Q: The target is Thioredoxin-like protein 4A homolog: MGGLLIKQLSTEEDRVVVIRFGHDYNPECMKQDDILASIAEKVKNMAVIYVVDITEVPDLNSMYELYDDCPTMFFYRNKHIMVDLGTGNNNKINWALTNKQDMIDIIETVYKGARKGKGLVNSPRDFSPQYKFLKKKKKKKNKKKQKKKIKKIKKKIKNN

The starting minibinder is: MTFKEYVEKNPDESIAGKIDFLFEYVAEKKSYKKNGKEYVINRLSAEDVFILMELMDKEAKKQ

Backbone model:
């Protein structure tokens, strides 16, 4: 039975492993997954893309500090690849990107740097303004939700 | 065939080959519609993520 061989040429090409941790139902994860799914075919020569539910991998959560809503990490051969995005967190992308091309450019940068043996690559652009804006927007939204919950609790206490 | 079974039966295969098998034959290909758009993404089980990470750590120690 000679037809069992997985073609060895494809197995000799190392690719970046991209993993989005979180939950499929999380709104930030849904935004990031939309981007990741839309580009997966375009980047398949450089990267494989996976999603993982963080409730199923508690050991990884503590090892990689996967406490953000939508962490995306990069690995190459055996190595967690860090990316300086200008955010102060080089270990992961800890927000949902807003642009497909930005994700492609980051993956390409990681791929090229990792193949040269780098464990840390510099982002193709500064993402700190985008990150700060989205973080500020999320903080506002969370304050609104907390105020709404407190209002409901106060109303229940009054009526009892 | 599970990823665990594949890895056990193919100890000499490169980590790149094992990753290709995981991507092509093991990872669940989820297709669903969001906001009128269809997309496909690969989902890993917890066990498969753990196995993948152990393989990557083991390979790093050879270096």
């Amino acid at each position: 039975m000679g037809g069992l061989l997985i073609k060895q040429l494809s197995t000799e090409e190392d690719r970046v492993v991209v993993i989005r941790f979180g939950h499929d139902y999380n709104p930030e994860c849904m935004k990031q997954d939309d981007i990741l799914a839309s580009i997966a075919e375009k980047v398949k020569n450089m990267a494989v893309i996976y999603v993982v539910d963080i409730t199923e991998v508690p050991d990884l959560n503590s090892m990689y500090e996967l406490y953000d809503d939508c962490p995306t990490m990069f690995f190459y051969r055996n190595k967690h690849i860090m990316v300086d995005l200008g955010t102060g967190n080089n270990n992961k992308i800890n927000w949902a990107l807003t642009n497909k091309q930005d994700m492609i450019d980051i993956i390409e940068t990681v791929y090229k740097g990792a193949r040269k043996g780098k464990g840390l690559v510099n982002s193709p652009r500064d993402f700190s303004p985008q990150y700060k804006f989205l973080k500020k927007k999320k903080k506002k939204k969370n304050k609104k939700k907390q105020k709404k919950k407190i209002k409901k609790i106060k109303k229940k206490i009054k009526n009892n | 065939m599970t990823f665990k079974e594949y890895v056990e039966k193919n100890p000499d295969e490169s980590i790149a080959g094992k990753i290709d098998f995981l991507f092509e034959y093991v990872a669940e290909k989820k297709s669903y519609k969001k906001n009128g758009k269809e997309y496909v993404i690969n989902r890993l089980s917890a066990e498969d993520v753990f196995i993948l990470m152990e393989l990557m750590d083991k390979e790093a120690k050879k270096q």

A: All structures and binding effects here are computed predictions, not measurements.

Q: What comes of changing the binder's tyrosine 39 to serine and alanine 60 to histidine?

A: The starting design has no reliable placement on the target, so neither residue has known partners. Computed binding stays about level. The mutant cannot be placed either, and is set aside.

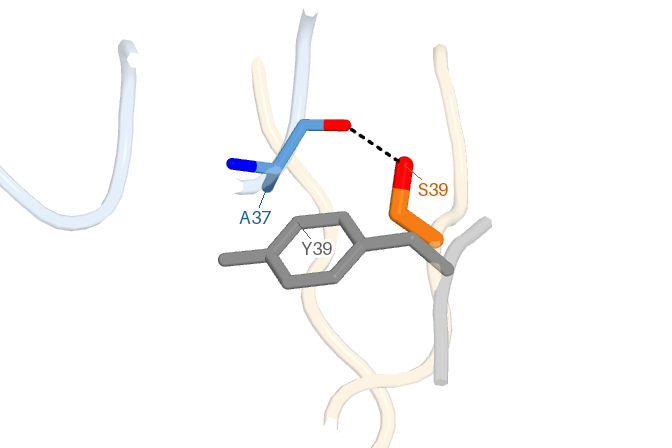
Tyrosine 39 to serine near target Ala37, with the old binder overlaid on the new pose, the old side chain gray, the new orange and the target blue. Only one of the repeated predictions is pictured each time, with dashes for its possible hydrogen bonds; the text follows the consensus of the predictions, so the two can differ.

Q: And glutamate 13 to serine?

A: This loop residue has no assignable contacts. Computed binding hardly moves, and the pose remains uncertain.

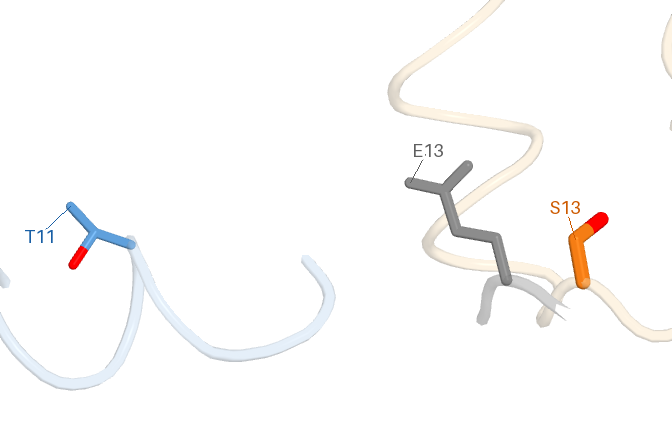
Glutamate 13 to serine, near target Thr11.

Q: What about aspartate 20 to lysine with valine 49 to methionine?

A: They sit in the second and third helices, their partners unknown. Computed binding is about the same, still without a dependable pose, so the starting design stays.

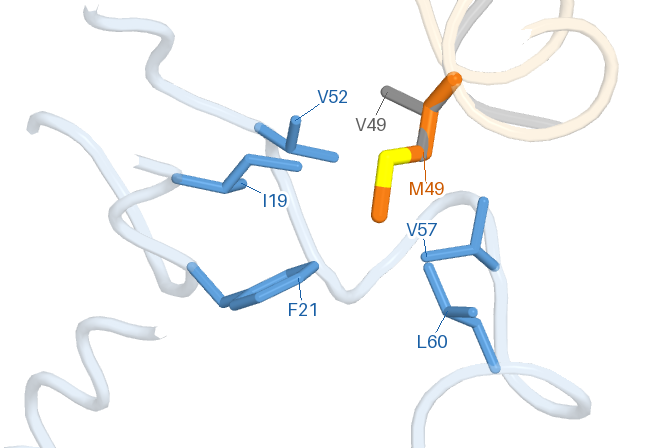
Valine 49 to methionine, among target Ile19, Phe21, Val52, Val57 and Leu60.

Q: Methionine 53 to leucine with aspartate 57 to glutamate?

A: Neither third-helix residue has established contacts. Computed binding holds steady, and the pair is not kept. Leu53 does rest against target Tyr64 and Phe75, while Glu57 finds no lasting partner.

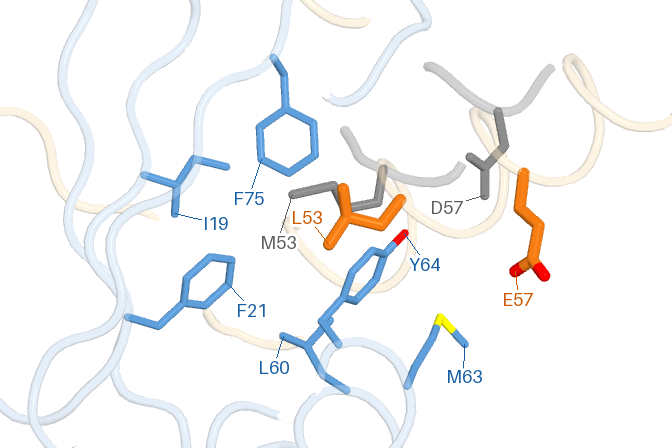
Methionine 53 to leucine and aspartate 57 to glutamate, with target Leu60, Tyr64 and Phe75.

Q: How does phenylalanine 23 to glutamate fare?

A: Phe23, in the second helix, has no defined partner. Computed binding goes up, making this the best design so far. Glu23 forms a salt bridge with target Arg15, lies against Val48 and hydrogen-bonds through its backbone to Tyr50. The charge pairing probably helps settle the binder in one orientation.

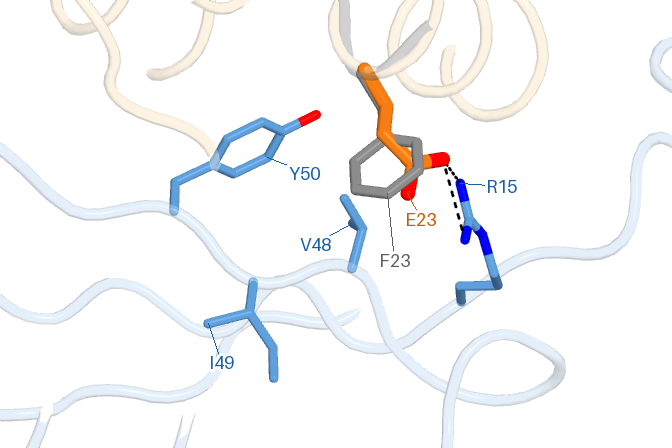
Phenylalanine 23 to glutamate, beside target Arg15, Val48 and Tyr50.

Q: With Glu23 in place, what does leucine 22 to aspartate do?

A: Leu22 leans on target Tyr50. Computed binding goes down sharply. The mutant has no reliable pose, perhaps because a short, charged side chain is a poor partner for the aromatic ring.

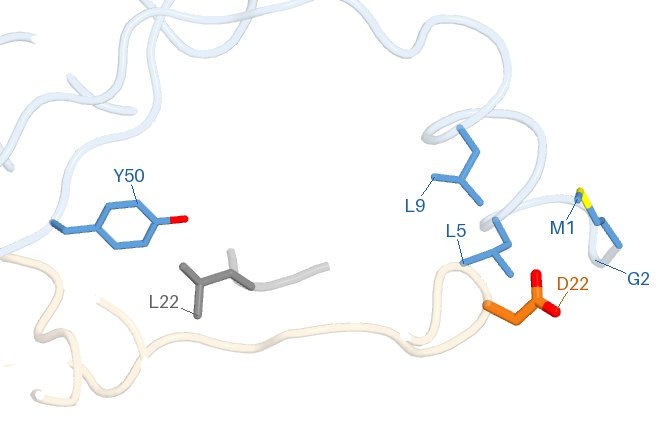
Leucine 22 to aspartate, overlaid on the earlier pose near target Leu5, Leu9 and Tyr50.

Q: And aspartate 20 to asparagine with methionine 53 to leucine?

A: Asp20 has a salt bridge to target Arg15, and Met53 touches target Leu60 and Phe75. Computed binding goes up, and both substitutions are kept. Asn20 hydrogen-bonds to Arg15 and the backbone of target Thr11, while Leu53 meets Tyr64 and Phe75. Contacts with target Arg77 and Asn78 lapse elsewhere. Leucine may suit the aromatic patch, but neither substitution can be credited alone.

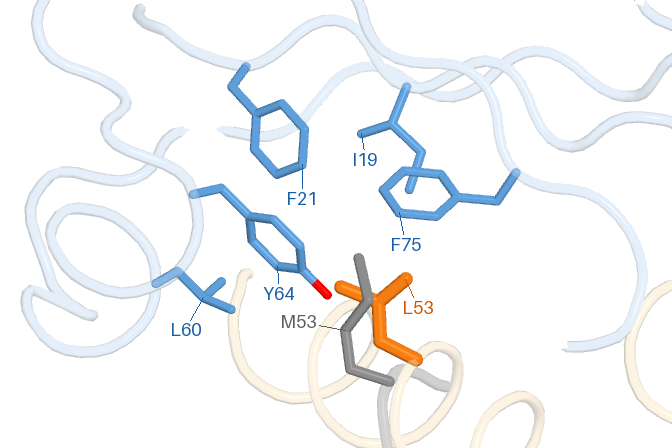
Methionine 53 to leucine, among target Leu60, Tyr64 and Phe75.

Q: What about isoleucine 19 to valine?

A: The binder's Ile19, in the second helix, hydrogen-bonds through its backbone to target Tyr50. Computed binding goes up greatly, giving a new best design so far. Val19 keeps that bond and fits against target Val17, while binder Met56 and Glu59 gain contact with Asn78. The smaller side chain may let the helices seat more closely.

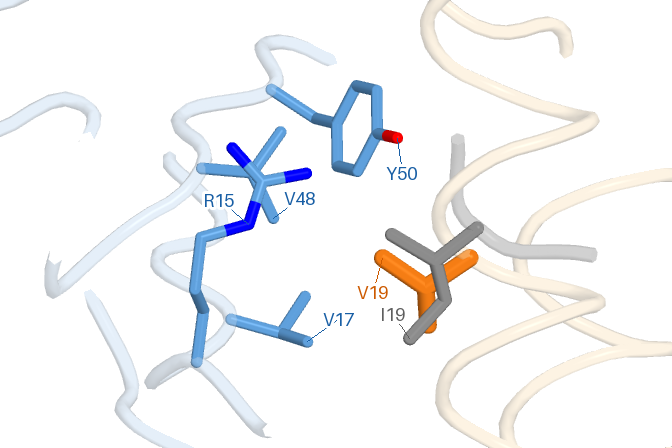
Isoleucine 19 to valine, near target Arg15, Val17, Val48 and Tyr50.

Q: Glutamate 59 to leucine?

A: Glu59, late in the third helix, touches target Asn78. The substitution sends computed binding down. Leu59 has no stable partner, suggesting that a polar side chain better suits this edge.

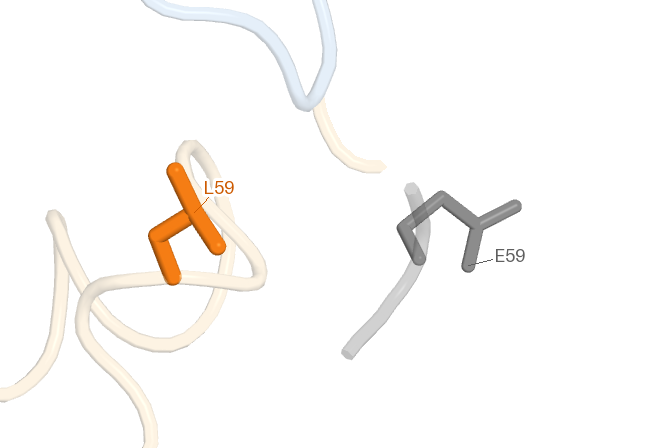
Glutamate 59 to leucine, with the old binder overlaid on the new pose and no target residue close enough to draw.

Q: What happens with valine 19 to phenylalanine?

A: Val19 contacts target Val17 and Tyr50. Computed binding goes far down. Phe19 still reaches Val17, but the backbone bonds to Tyr50 vanish, as do the contacts of binder Ala16 with Asp14 and Asn20 with Arg15. The ring probably displaces the second helix, and new packing by binder Ile41 and Phe50 does not compensate.

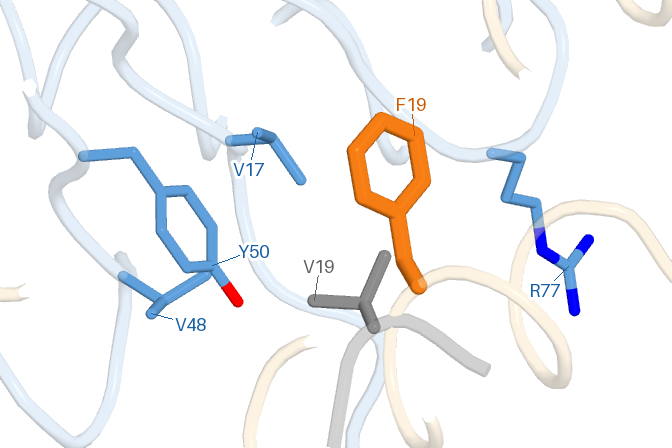
Valine 19 to phenylalanine, near target Val17, Val48, Tyr50 and Arg77.

Q: Asparagine 20 to glutamine with isoleucine 41 to lysine?

A: Asn20 hydrogen-bonds to target Arg15, and Ile41, in the second strand, lies against target Asp33, Ala37 and Val51. Together they bring computed binding down. Gln20 only grazes target Glu12. Lys41 forms salt bridges with target Asp24 and Asp33 but approaches the positive Arg20. Repulsion, the lost hydrogen bond or both could be responsible.

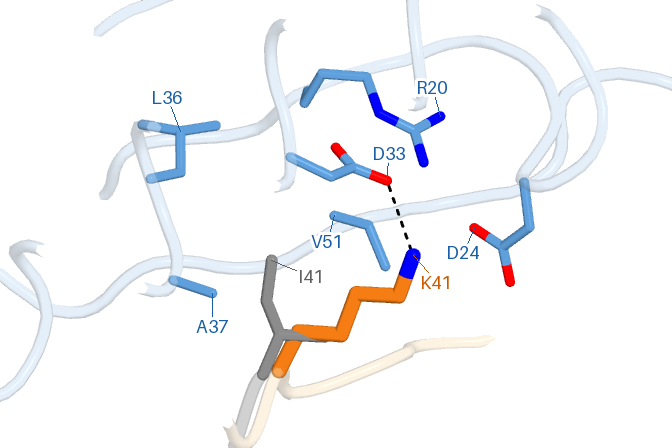
Isoleucine 41 to lysine, among target Arg20, Asp24, Asp33 and Val51.

Q: And leucine 22 to isoleucine?

A: In the best design so far, Leu22 just brushes target Tyr50. Computed binding goes down steeply. Ile22 packs against Tyr50, yet binder Glu23 loses its bond to that residue, and binder Lys34 its packing against target Asp34. Branching next to the backbone may shift the helix.

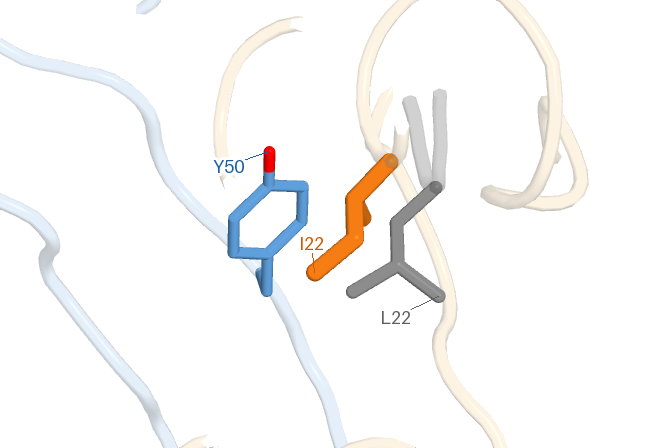
Leucine 22 to isoleucine, beside target Tyr50.

Q: How about isoleucine 15 to aspartate with glutamine 63 to threonine?

A: Ile15, in the second helix, rests on target Arg77, and the terminal Gln63 skims Asn78. Computed binding goes down a long way. Asp15 hydrogen-bonds to Asn78, Thr63 has no steady partner, and binder Leu53 leaves Tyr64. Lost nonpolar packing is a plausible cause, though the two effects cannot be separated.

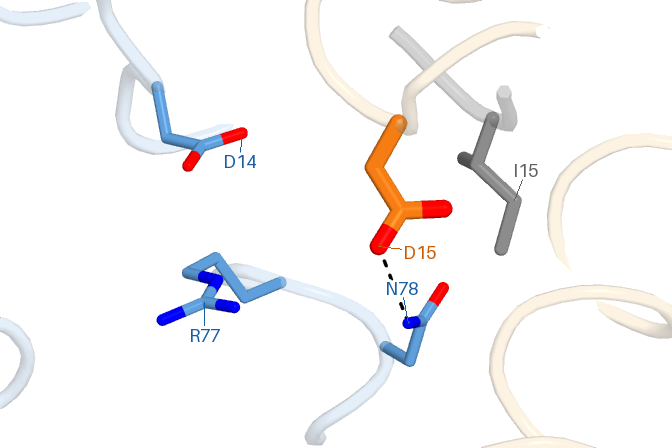
Isoleucine 15 to aspartate, near target Asp14, Arg77 and Asn78.

Q: Methionine 56 to threonine with alanine 60 to leucine?

A: Both third-helix residues touch target Asn78, and Met56 also reaches Phe75. For this mutant, computed binding goes down heavily. Thr56 hydrogen-bonds to the Asn78 backbone but misses Phe75, while Leu60 and binder Glu59 lose touch with Asn78. Threonine may be too short, leucine too bulky, or both.

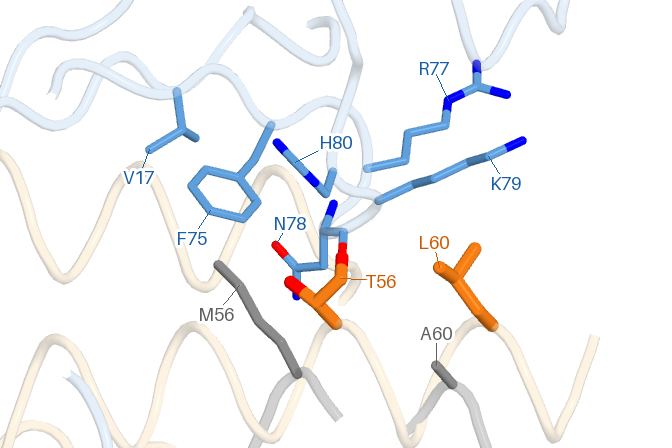
Methionine 56 to threonine and alanine 60 to leucine, near target Phe75, Arg77 and Asn78.

Q: What does glutamate 47 to leucine do?

A: Glu47, in the third helix, makes only glancing contact with target Val57. Computed binding is essentially unchanged, so Glu47 stays. Leu47 is just as peripheral, which may explain the tolerance, although binder Phe50 loses contact with target Leu60.

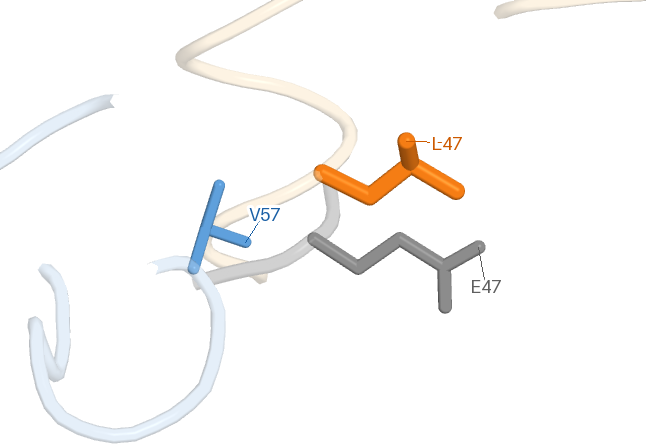
Glutamate 47 to leucine, beside target Val57.

Q: And glutamate 23 to leucine with leucine 53 to phenylalanine?

A: Glu23 engages target Arg15, Val48 and Tyr50, and Leu53 meets Tyr64 and Phe75. Computed binding goes sharply down. Leu23 touches Val48 and Tyr50 but lacks the salt bridge and backbone bond. Phe53 keeps Phe75 and trades Tyr64 for target Ile19 and Phe21. Added packing apparently cannot replace what is lost, though either substitution could be responsible.

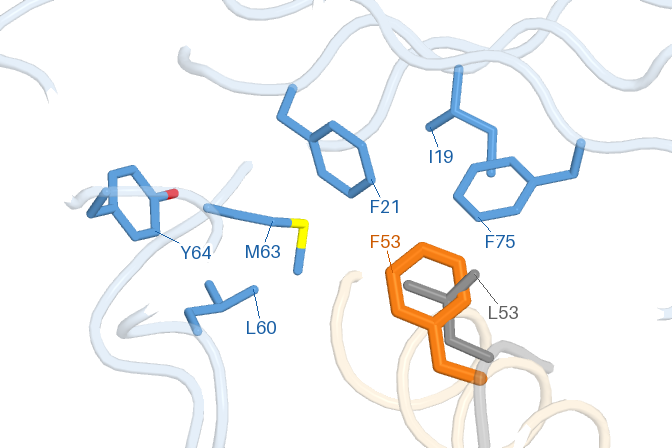
Leucine 53 to phenylalanine, among target Ile19, Phe21, Tyr64 and Phe75.

Q: What about glutamate 23 to tyrosine?

A: Glu23 again starts with Arg15, Val48 and Tyr50 as partners. This takes computed binding down. Tyr23 preserves the Val48 contact and the backbone bond, which points to the missing salt bridge as the likely cost.

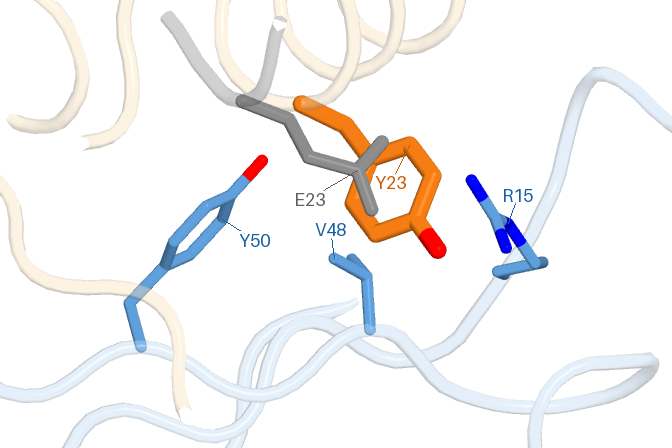
Glutamate 23 to tyrosine, beside target Arg15, Val48 and Tyr50.

Q: Alanine 16 to serine?

A: Ala16, in the second helix, sits against target Asp14. There is little change in computed binding, and alanine stays. Ser16 keeps the contact and adds a hydrogen bond, which may merely replace one with water.

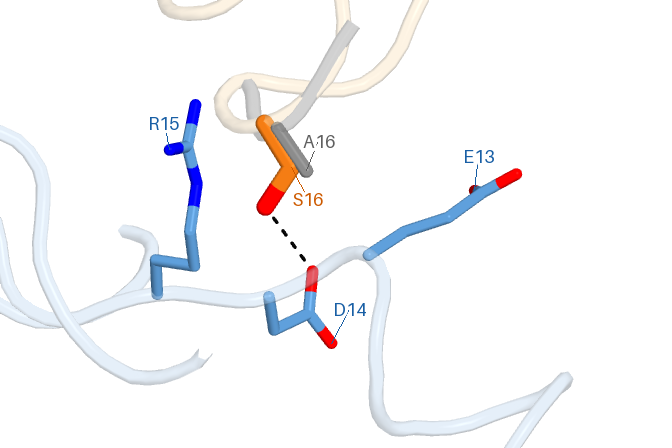
Alanine 16 to serine, near target Glu13, Asp14 and Arg15.

Q: Which design is best overall?

A: It combines isoleucine 19 to valine, aspartate 20 to asparagine, phenylalanine 23 to glutamate and methionine 53 to leucine. Computed binding goes far up from the start, and the interface is confidently predicted.

Its sequence is: MTFKEYVEKNPDESIAGKVNFLEEYVAEKKSYKKNGKEYVINRLSAEDVFILLELMDKEAKKQ

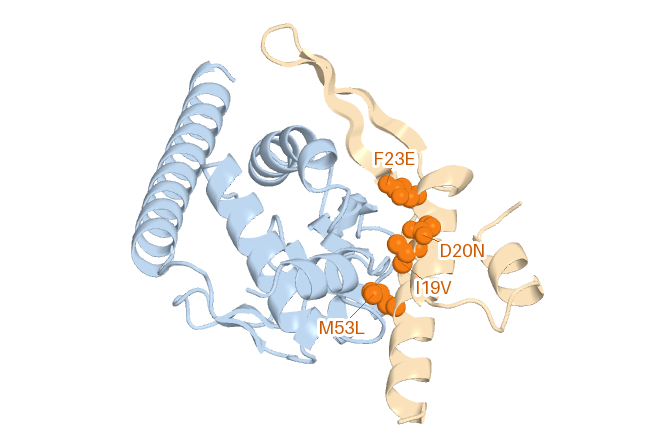
The whole final complex, with the target pale blue, the binder pale orange and the substituted side chains as orange spheres.

Q: What does this target want from a binder?

A: In the second helix, the predictions favor glutamate at 23 to pair with target Arg15, a compact valine at 19 against Val17, and leucine at 22 beside Tyr50. Asn20 and Ile15 add contacts with target Arg15 and Arg77.

In the third helix, they favor nonpolar side chains: Phe50 on target Leu60, Leu53 on Tyr64 and Phe75, and Met56 on Phe75, although none is tested alone. Glutamate is preferred to leucine at 59, beside target Asn78.

The strands supply the rest of the modelled grip. Binder Asn42 and Leu44 pair backbone to backbone with target Val51, Ile41 packs alongside, and Lys34 and Arg43 form salt bridges with target Asp34 and Asp24.

The predictions argue against bulk at 19, aspartate or isoleucine at 22, and losing the negative charge at 23. They also caution against gaining new contacts at the expense of those around target Arg15 and Tyr50.